# Redesigning a nanobody against Thermovibrio glutaredoxin 2

Target, glutaredoxin 2 from Thermovibrio: MRLLFFSSARCSVCEPLKEKVKAAAEEFGVEFKELPLEQFPQEAAQRLIFSAPTVVAEEEGRELRRWSGVFSVESVREFLRRYKS

Starting nanobody, numbered sequentially like the target: QVQLVESGGGLVQAGGSLRLSCVVSGSSFNFLFVGWYRQAPGKQRELVAAINYDGDTIYVDSVKGRFTISKDNAKKTVYLQMNSLKPEDTADYFCNLRLRRLFLSQVWGQGTQVTVSS

Predicted structure:
């Protein structure tokens, strides 16, 4: 399983949120990858990423869950805890 | 039970236009996304365009500037306006709905054929 963090240069909250989500991924031994929308527009389109920030948890190309807009890092941690338990 | 019915396909000459419709019936028009996909013979089904409930849109590069996705909530309909059609746009076109409550749940229509002659 890995977390994809879709970010944007126009997203002021993305940098601090990215660092927190990355730390959560590391806590559970989960791969973390940042995908800025400006650099990866087709990757974002293919996963139906309409805006930043958006976090996608995926396993072998299959989406397990996403968080978009306003969400807490604790909700991401709760998902990772449940999945890795 | 949700059903999707596509219409508006047909035969058109290159450079022409078609407007596809996807009518949602059988439940509320409360979705996360509606997407238009296409599948040419012998190829995998591919995303063309998508629209979320708030009206934000996504297009793949091959159709940007030529295709426009839109919706009419009162008619429970999602449209794909296809302009400047090319022979490579020839495919079966399908709409796909992702439900708000069950993100992993999706519904497909039966498709509508678009054929673009040179």
């Amino acid at each position: 399983m890995r977390l994809l963090f879709f970010s944007s240069a126009r997203c002021s909250v993305c940098e601090p949120l990215k660092e927190k989500v990355k730390a959560a991924a590391e806590e559970f031994g989960v791969e973390f990858k940042e995908l800025p929308l400006e650099q990866f527009p087709q990757e974002a389109a293919q996963r139906l990423i309409f805006s930043a920030p958006t976090v996608v948890a995926e396993e072998e190309g299959r989406e397990l869950r996403r968080w978009s807009g306003v969400f807490s890092v604790e909700s991401v941690r709760e998902f990772l805890r449940r999945y890795k338990s | 039970q949700v059903q999707l019915v596509e219409s508006g396909g047909g035969l058109v000459q290159a450079g022409g236009s078609l407007r596809l419709s996807c009518v949602v019936s059988g439940s509320s028009f409360n979705f996360l996304f509606v997407g238009w996909y296409r599948q040419a013979p012998g190829k995998q089904r591919e995303l063309v365009a998508a629209i979320n409930y708030d009206g934000d849109t996504i297009y793949v590069d091959s159709v940007k500037g030529r295709f426009t996705i839109s919706k009419d909530n009162a008619k429970k309909t999602v449209y794909l306006q296809m302009n400047s059609l090319k022979p490579e746009d020839t495919a079966d076109y399908f709409c796909n709905l992702r439900l708000r409550r069950l993100f992993l749940s999706q519904v497909w229509g039966q498709g509508t054929q678009v054929t673009v002659s040179s």

All structures and outcomes here are predictions from a structural model, and none has been verified by measurement.

## A50→S/Y59→K

Q: What do serine and lysine do at these CDR2 positions?

A: Predicted binding is much weaker, so the starting design remains the parent. A50 grazes the target's L48 and F50, while Y59 has no stable contact. The candidate cannot be placed reliably. A hydroxyl may suit those hydrophobic neighbors poorly, but neither substitution is tested alone.

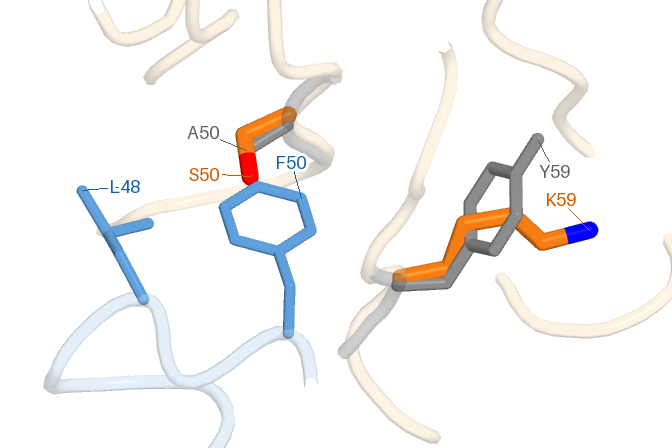
A50→S/Y59→K on the parent's pose near L48 and F50, with old side chains gray, new ones orange and target residues blue. These views use one predicted model apiece and draw its polar contacts as dashes; some don't hold up in repeat predictions, and the text doesn't count them.

## F33→E

Q: How does glutamate compare with phenylalanine in CDR1?

A: It gives a poorer predicted binder, with an uncertain pose. F33 rests against the target's L48, F50 and R66. Glutamate could in principle pair with the arginine, but probably cannot replace a ring against the two hydrophobic residues.

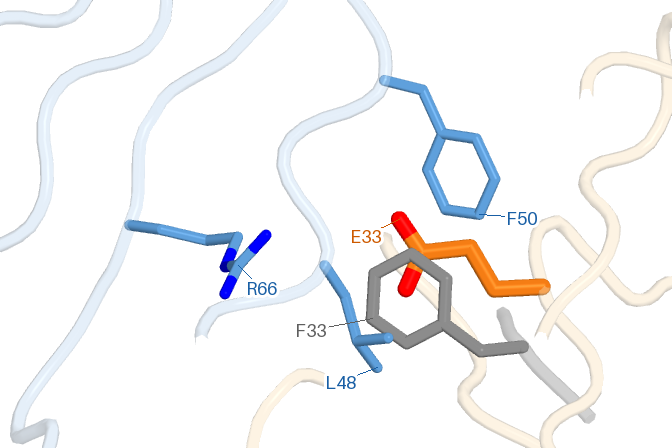
F33→E beside the target's L48, F50 and R66.

## F33→P/N52→I

Q: What happens with proline in CDR1 and isoleucine in CDR2?

A: The predicted loss is large, and no dependable pose emerges. Proline removes the F33 ring and constrains the backbone, while isoleucine alters a residue that touches the target's F50. Either could be responsible.

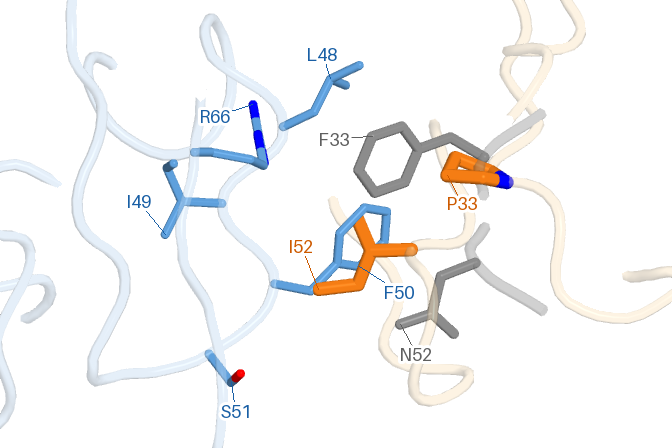
F33→P/N52→I on the parent's pose, near target residues L48 to S51 and R66.

## F33→Y

Q: What does adding a hydroxyl to this ring do?

A: Predicted binding is essentially unchanged, and the parent stays. Tyrosine keeps the contacts with the target's L48 and F50 but not R66, suggesting that aromatic packing on the hydrophobic pair matters most.

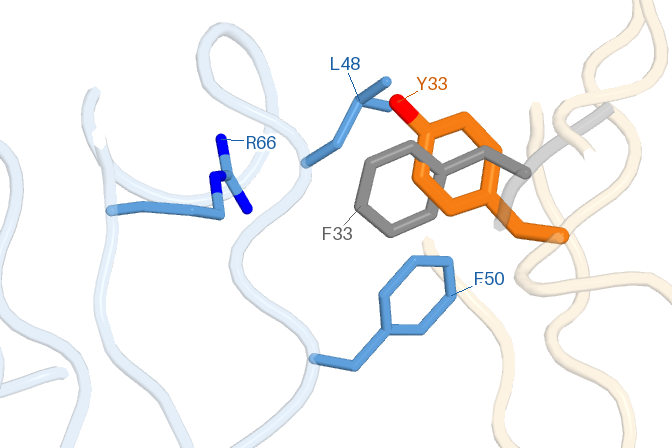
F33→Y with the target's L48, F50 and R66.

## I58→Y

Q: How does tyrosine fare at this CDR2 position?

A: The candidate is expected to be a much weaker binder. I58 nestles against the target's helical A45 and loop residues L48, I49 and F50. With tyrosine the pose becomes unreliable, perhaps because this patch needs a closely matched shape.

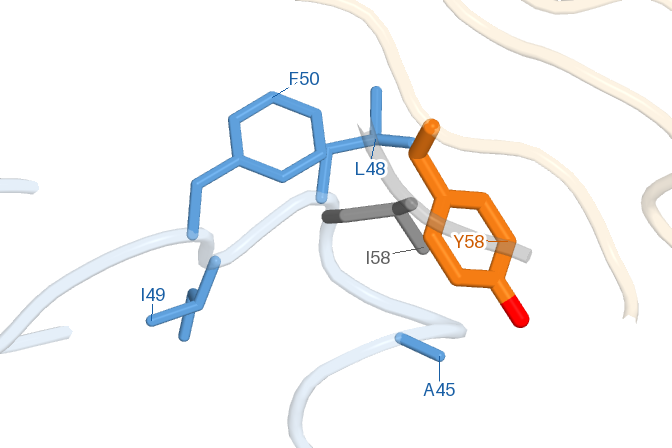
I58→Y among the target's A45, L48, I49 and F50.

## L32→M/D56→G

Q: What follows from methionine in CDR1 and glycine in CDR2?

A: This is a better predicted binder and becomes the parent. Position 32 still makes no stable contact, and position 56 still only brushes the target's F50. Elsewhere, the binder's R98 gains the target's L48, while F33 loses R66. These shifts do not clearly explain the gain.

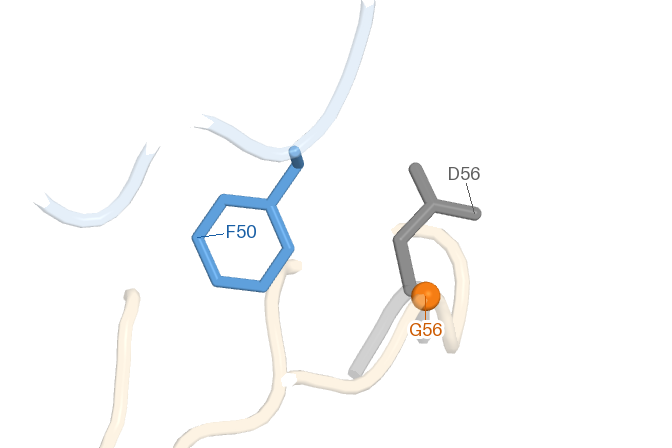
D56→G near the target's F50.

## I58→T/R98→Y

Q: What about threonine in CDR2 with tyrosine in CDR3?

A: Predicted binding is far weaker, with no trustworthy pose. Threonine puts a smaller, polar side chain on the target's A45 and L48 to F50 patch. Tyrosine replaces an arginine that also touches L48, so the blame cannot be divided.

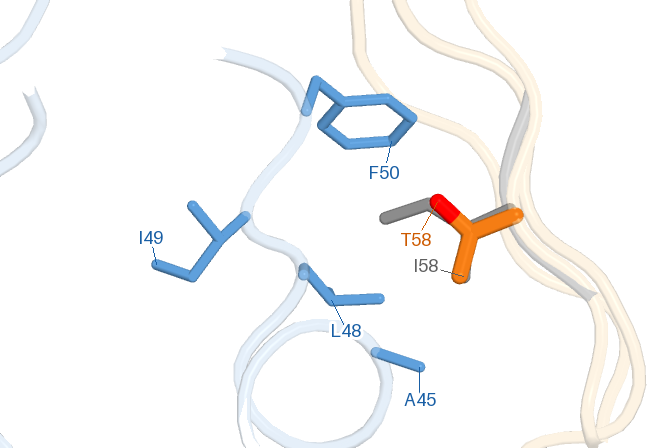
I58→T on the parent's pose, facing the target's A45, L48, I49 and F50.

## N52→I/I58→V/F103→Y

Q: How does the binder respond to these CDR2 and CDR3 substitutions?

A: It suffers a large predicted loss and no longer docks convincingly. All three positions contact the target in the parent: N52 at F50, I58 across the hydrophobic patch, and F103 at L48, E63 and R66. Valine may underfill the patch, though its effect is not isolated.

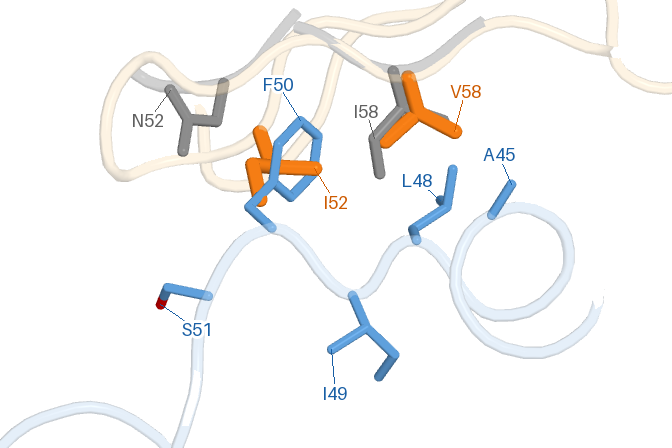
I58→V and N52→I on the parent's pose, near the target's A45 and L48 to S51.

## N52→P/F103→L

Q: What comes of proline in CDR2 and leucine in CDR3?

A: The result is a much poorer predicted binder whose placement is uncertain. Proline may distort the loop beside the target's F50, while leucine removes the ring that meets its L48, E63 and R66.

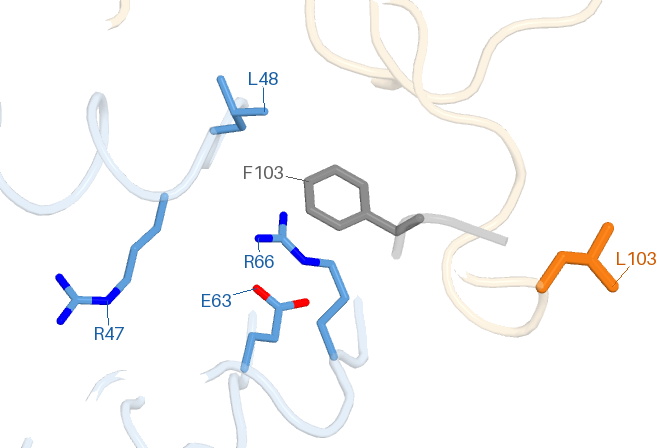
F103→L on the parent's pose, near the target's R47, L48, E63 and R66.

## L104→P

Q: What does proline do at this CDR3 position?

A: Predicted binding is stronger, making this the new parent. Leucine touches the target's E63, and proline reaches both E63 and L64. The binder's R98 trades its L48 contact for a salt bridge with E63, while M32 and F33 meet R66. Proline plausibly holds CDR3 in a shape that suits this target strand.

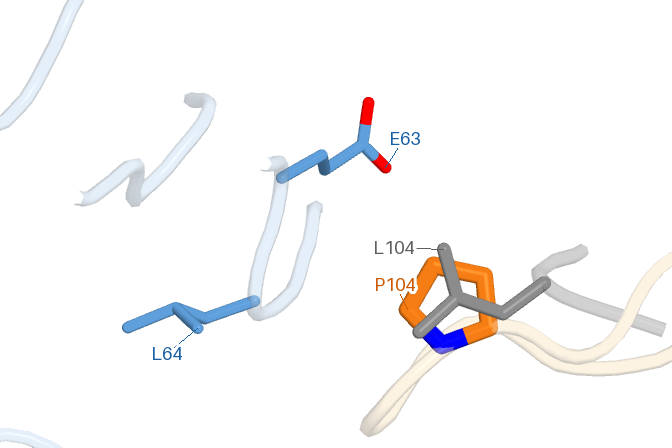
L104→P beside the target's E63 and L64.

## L102→P

Q: And proline two residues earlier?

A: This one is a predicted loss. L102 lies against the target's R65 and F79, whereas proline finds no lasting contact. Backbone hydrogen bonds from the binder's R101 to R66 and from F103 to L64 also vanish, suggesting that this version of CDR3 pulls away from the strand.

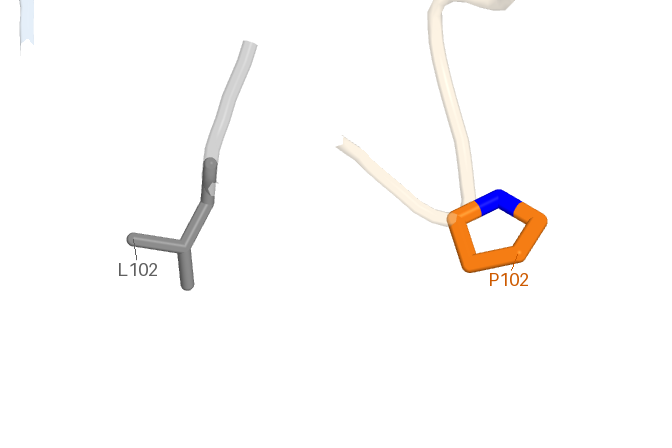
L102→P, with the parent laid onto the new pose and no target residue close enough to draw.

## F33→L/G56→L/L102→F

Q: What is the effect of one hydrophobic substitution in each CDR?

A: The candidate is expected to be a far weaker binder. L33 keeps the target's F50 but loses L48 and R66, and F102 loses R65 and F79. Both backbone bonds to the strand disappear. L56 now packs against F50, and R98 and F103 pick up contacts, apparently without compensating.

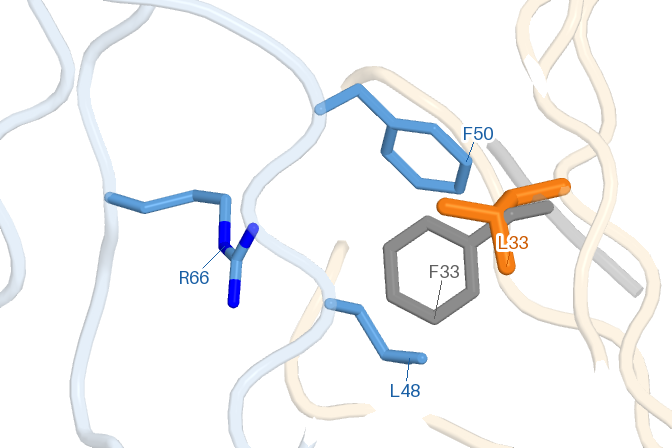
F33→L near the target's L48, F50 and R66.

## Y53→S/F103→Y

Q: How do serine in CDR2 and tyrosine in CDR3 fare together?

A: Predicted binding is weaker. Position 53 has no stable contact either way. F103 bonds to the backbone of the target's L64 and packs against L64 and Y83, but Y103 keeps none of this. The R101 bond to R66 and the P104 contact with E63 go too, so loosening of CDR3 is a plausible cause.

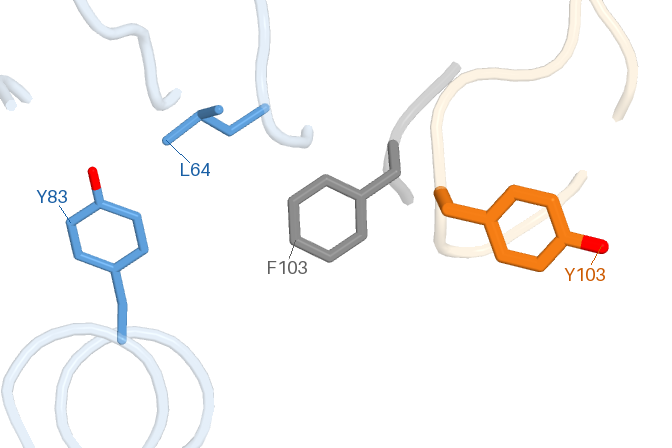
F103→Y with the target's L64 and Y83.

## M32→E/I58→L/L102→W

Q: Where do glutamate, leucine and tryptophan take the design?

A: They bring a large predicted loss. L58 retains all of isoleucine's target partners, but E32 only skims the target's R66, and W102 loses R65 and F79. Both backbone bonds to the strand break. The contacts point toward CDR3, without clearing the other substitutions.

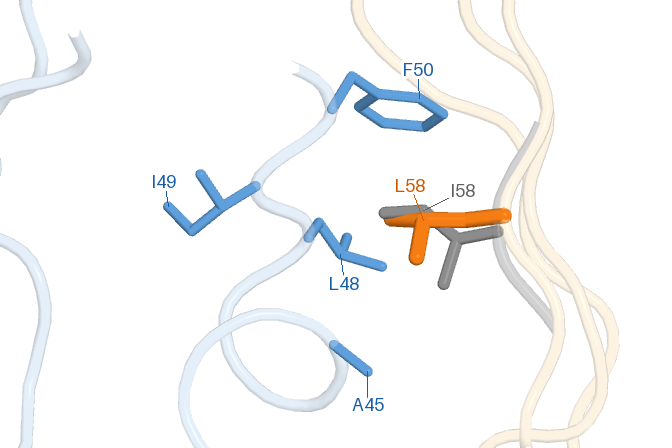
I58→L against the target's A45, L48, I49 and F50.

## R101→G

Q: What happens when this CDR3 residue loses its side chain?

A: The candidate is a poorer predicted binder. The backbone bond to the target's R66 disappears, L102 leaves F79, and F103 lets go of L64. Glycine can form backbone bonds too, so its flexibility may be unsettling this particular loop arrangement.

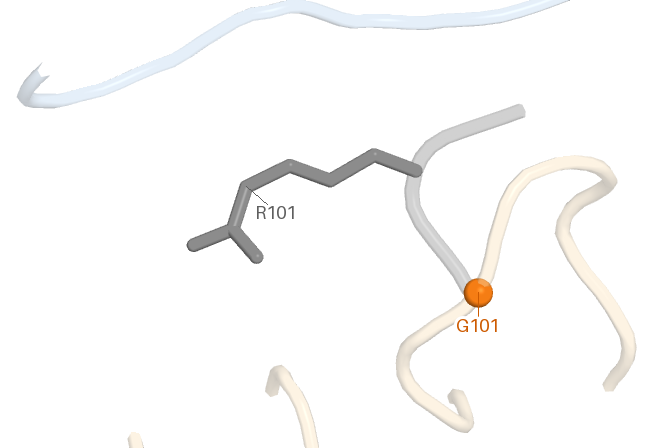
R101→G, with the parent laid onto the new pose and no target residue within drawing range.

## L99→E/L102→P/F103→Y

Q: What do these CDR3 substitutions do in combination?

A: Predicted binding is stronger, and the candidate becomes the parent. P102 now packs against the target's R65 and takes over R101's backbone bond to R66. Y103 only lightly touches L64 and R65, and E99 has no stable contact. The binder's A50 settles against L48, while F33 leaves R66. Since L102→P and F103→Y each appear in earlier losses, their effects seem to depend on the surrounding loop.

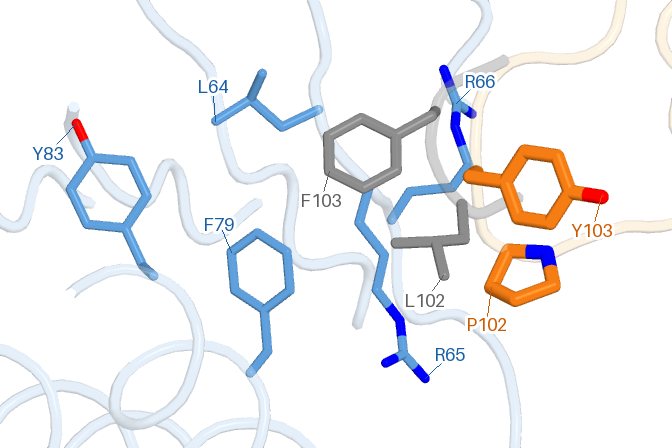
L102→P and F103→Y near the target's L64, R65, R66, F79 and Y83.

## N30→D/R101→G

Q: How does aspartate in CDR1 combine with glycine in CDR3?

A: This is expected to be a stronger binder, and it takes over as parent. Neither position holds the target before or after, though R98 gains contact with the target's R66 and P104 loses E63. Glycine may be tolerated now because P102 supplies the backbone bond. The contacts leave the gain itself largely unexplained.

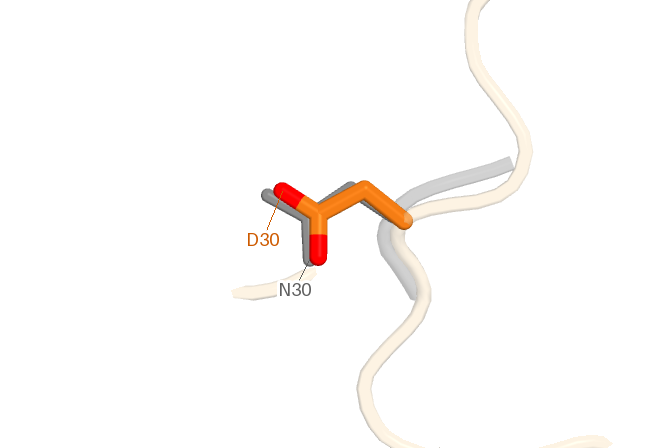
N30→D, with no target residue near enough to draw.

## D54→N

Q: What does removing this CDR2 charge do?

A: Predicted binding stays about level, and the parent is kept. Neither side chain has a stable target contact, which fits the lack of effect.

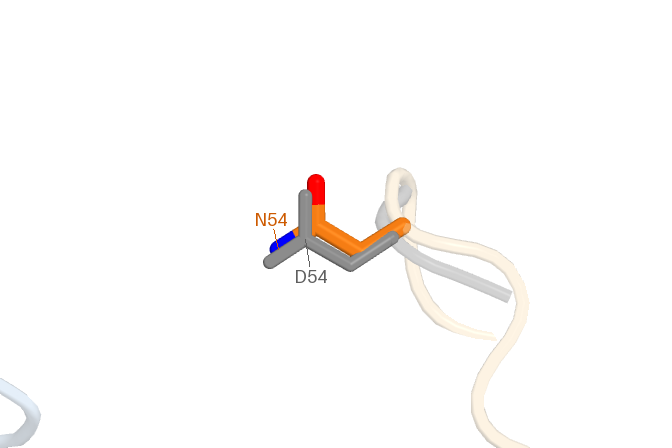
D54→N, with no target residue in drawing range.

## A50→F/I58→W/R98→Q

Q: What about aromatic rings in CDR2 with glutamine in CDR3?

A: Predicted binding is much weaker, and the pose is unreliable. The rings may crowd the target's L48 to F50 loop. Glutamine also cannot keep R98's salt bridge with the target's E63, although it removes a like charge near R66.

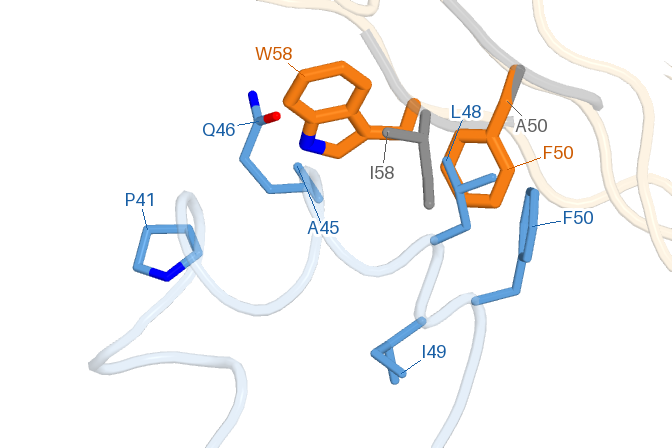
I58→W and A50→F on the parent's pose, near the target's P41, A45, Q46 and L48 to F50.

## What this target wants from a binder

The best design carries N30→D/L32→M/D56→G/L99→E/R101→G/L102→P/F103→Y/L104→P. It is a far better predicted binder than the start, with a confidently modelled interface.

Final sequence: QVQLVESGGGLVQAGGSLRLSCVVSGSSFDFMFVGWYRQAPGKQRELVAAINYDGGTIYVDSVKGRFTISKDNAKKTVYLQMNSLKPEDTADYFCNLRERGPYPSQVWGQGTQVTVSS

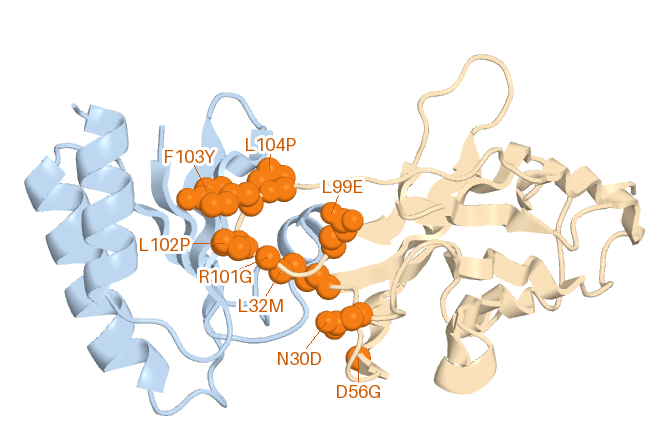
The whole final complex, with the target pale blue, the binder pale orange and the substituted side chains as orange spheres.

At the target's hydrophobic L48 to F50 loop, the predictions favor keeping the starting residues: an aromatic ring at binder position 33, isoleucine at 58, framework L47 against L48, and N52 against F50. A small A50 also seems the safer choice, although substitutions at 50 and 52 are only tried in combination.

Along the target's E63 to R66 strand, they favor a CDR3 with a positive R98 pairing with E63, P102 bonding to the R66 backbone, Y103 against R65, and P104 against L64. Proline at 104 helps by itself, whereas P102, Y103 and G101 appear in gains only alongside other substitutions.

The predictions argue against an acidic residue at 33 and against replacing I58, since every candidate that does so is a large predicted loss. Aromatic residues at 102 also appear only in losses. Above all, they disfavor CDR3 changes that give up backbone bonding to the strand without replacing it.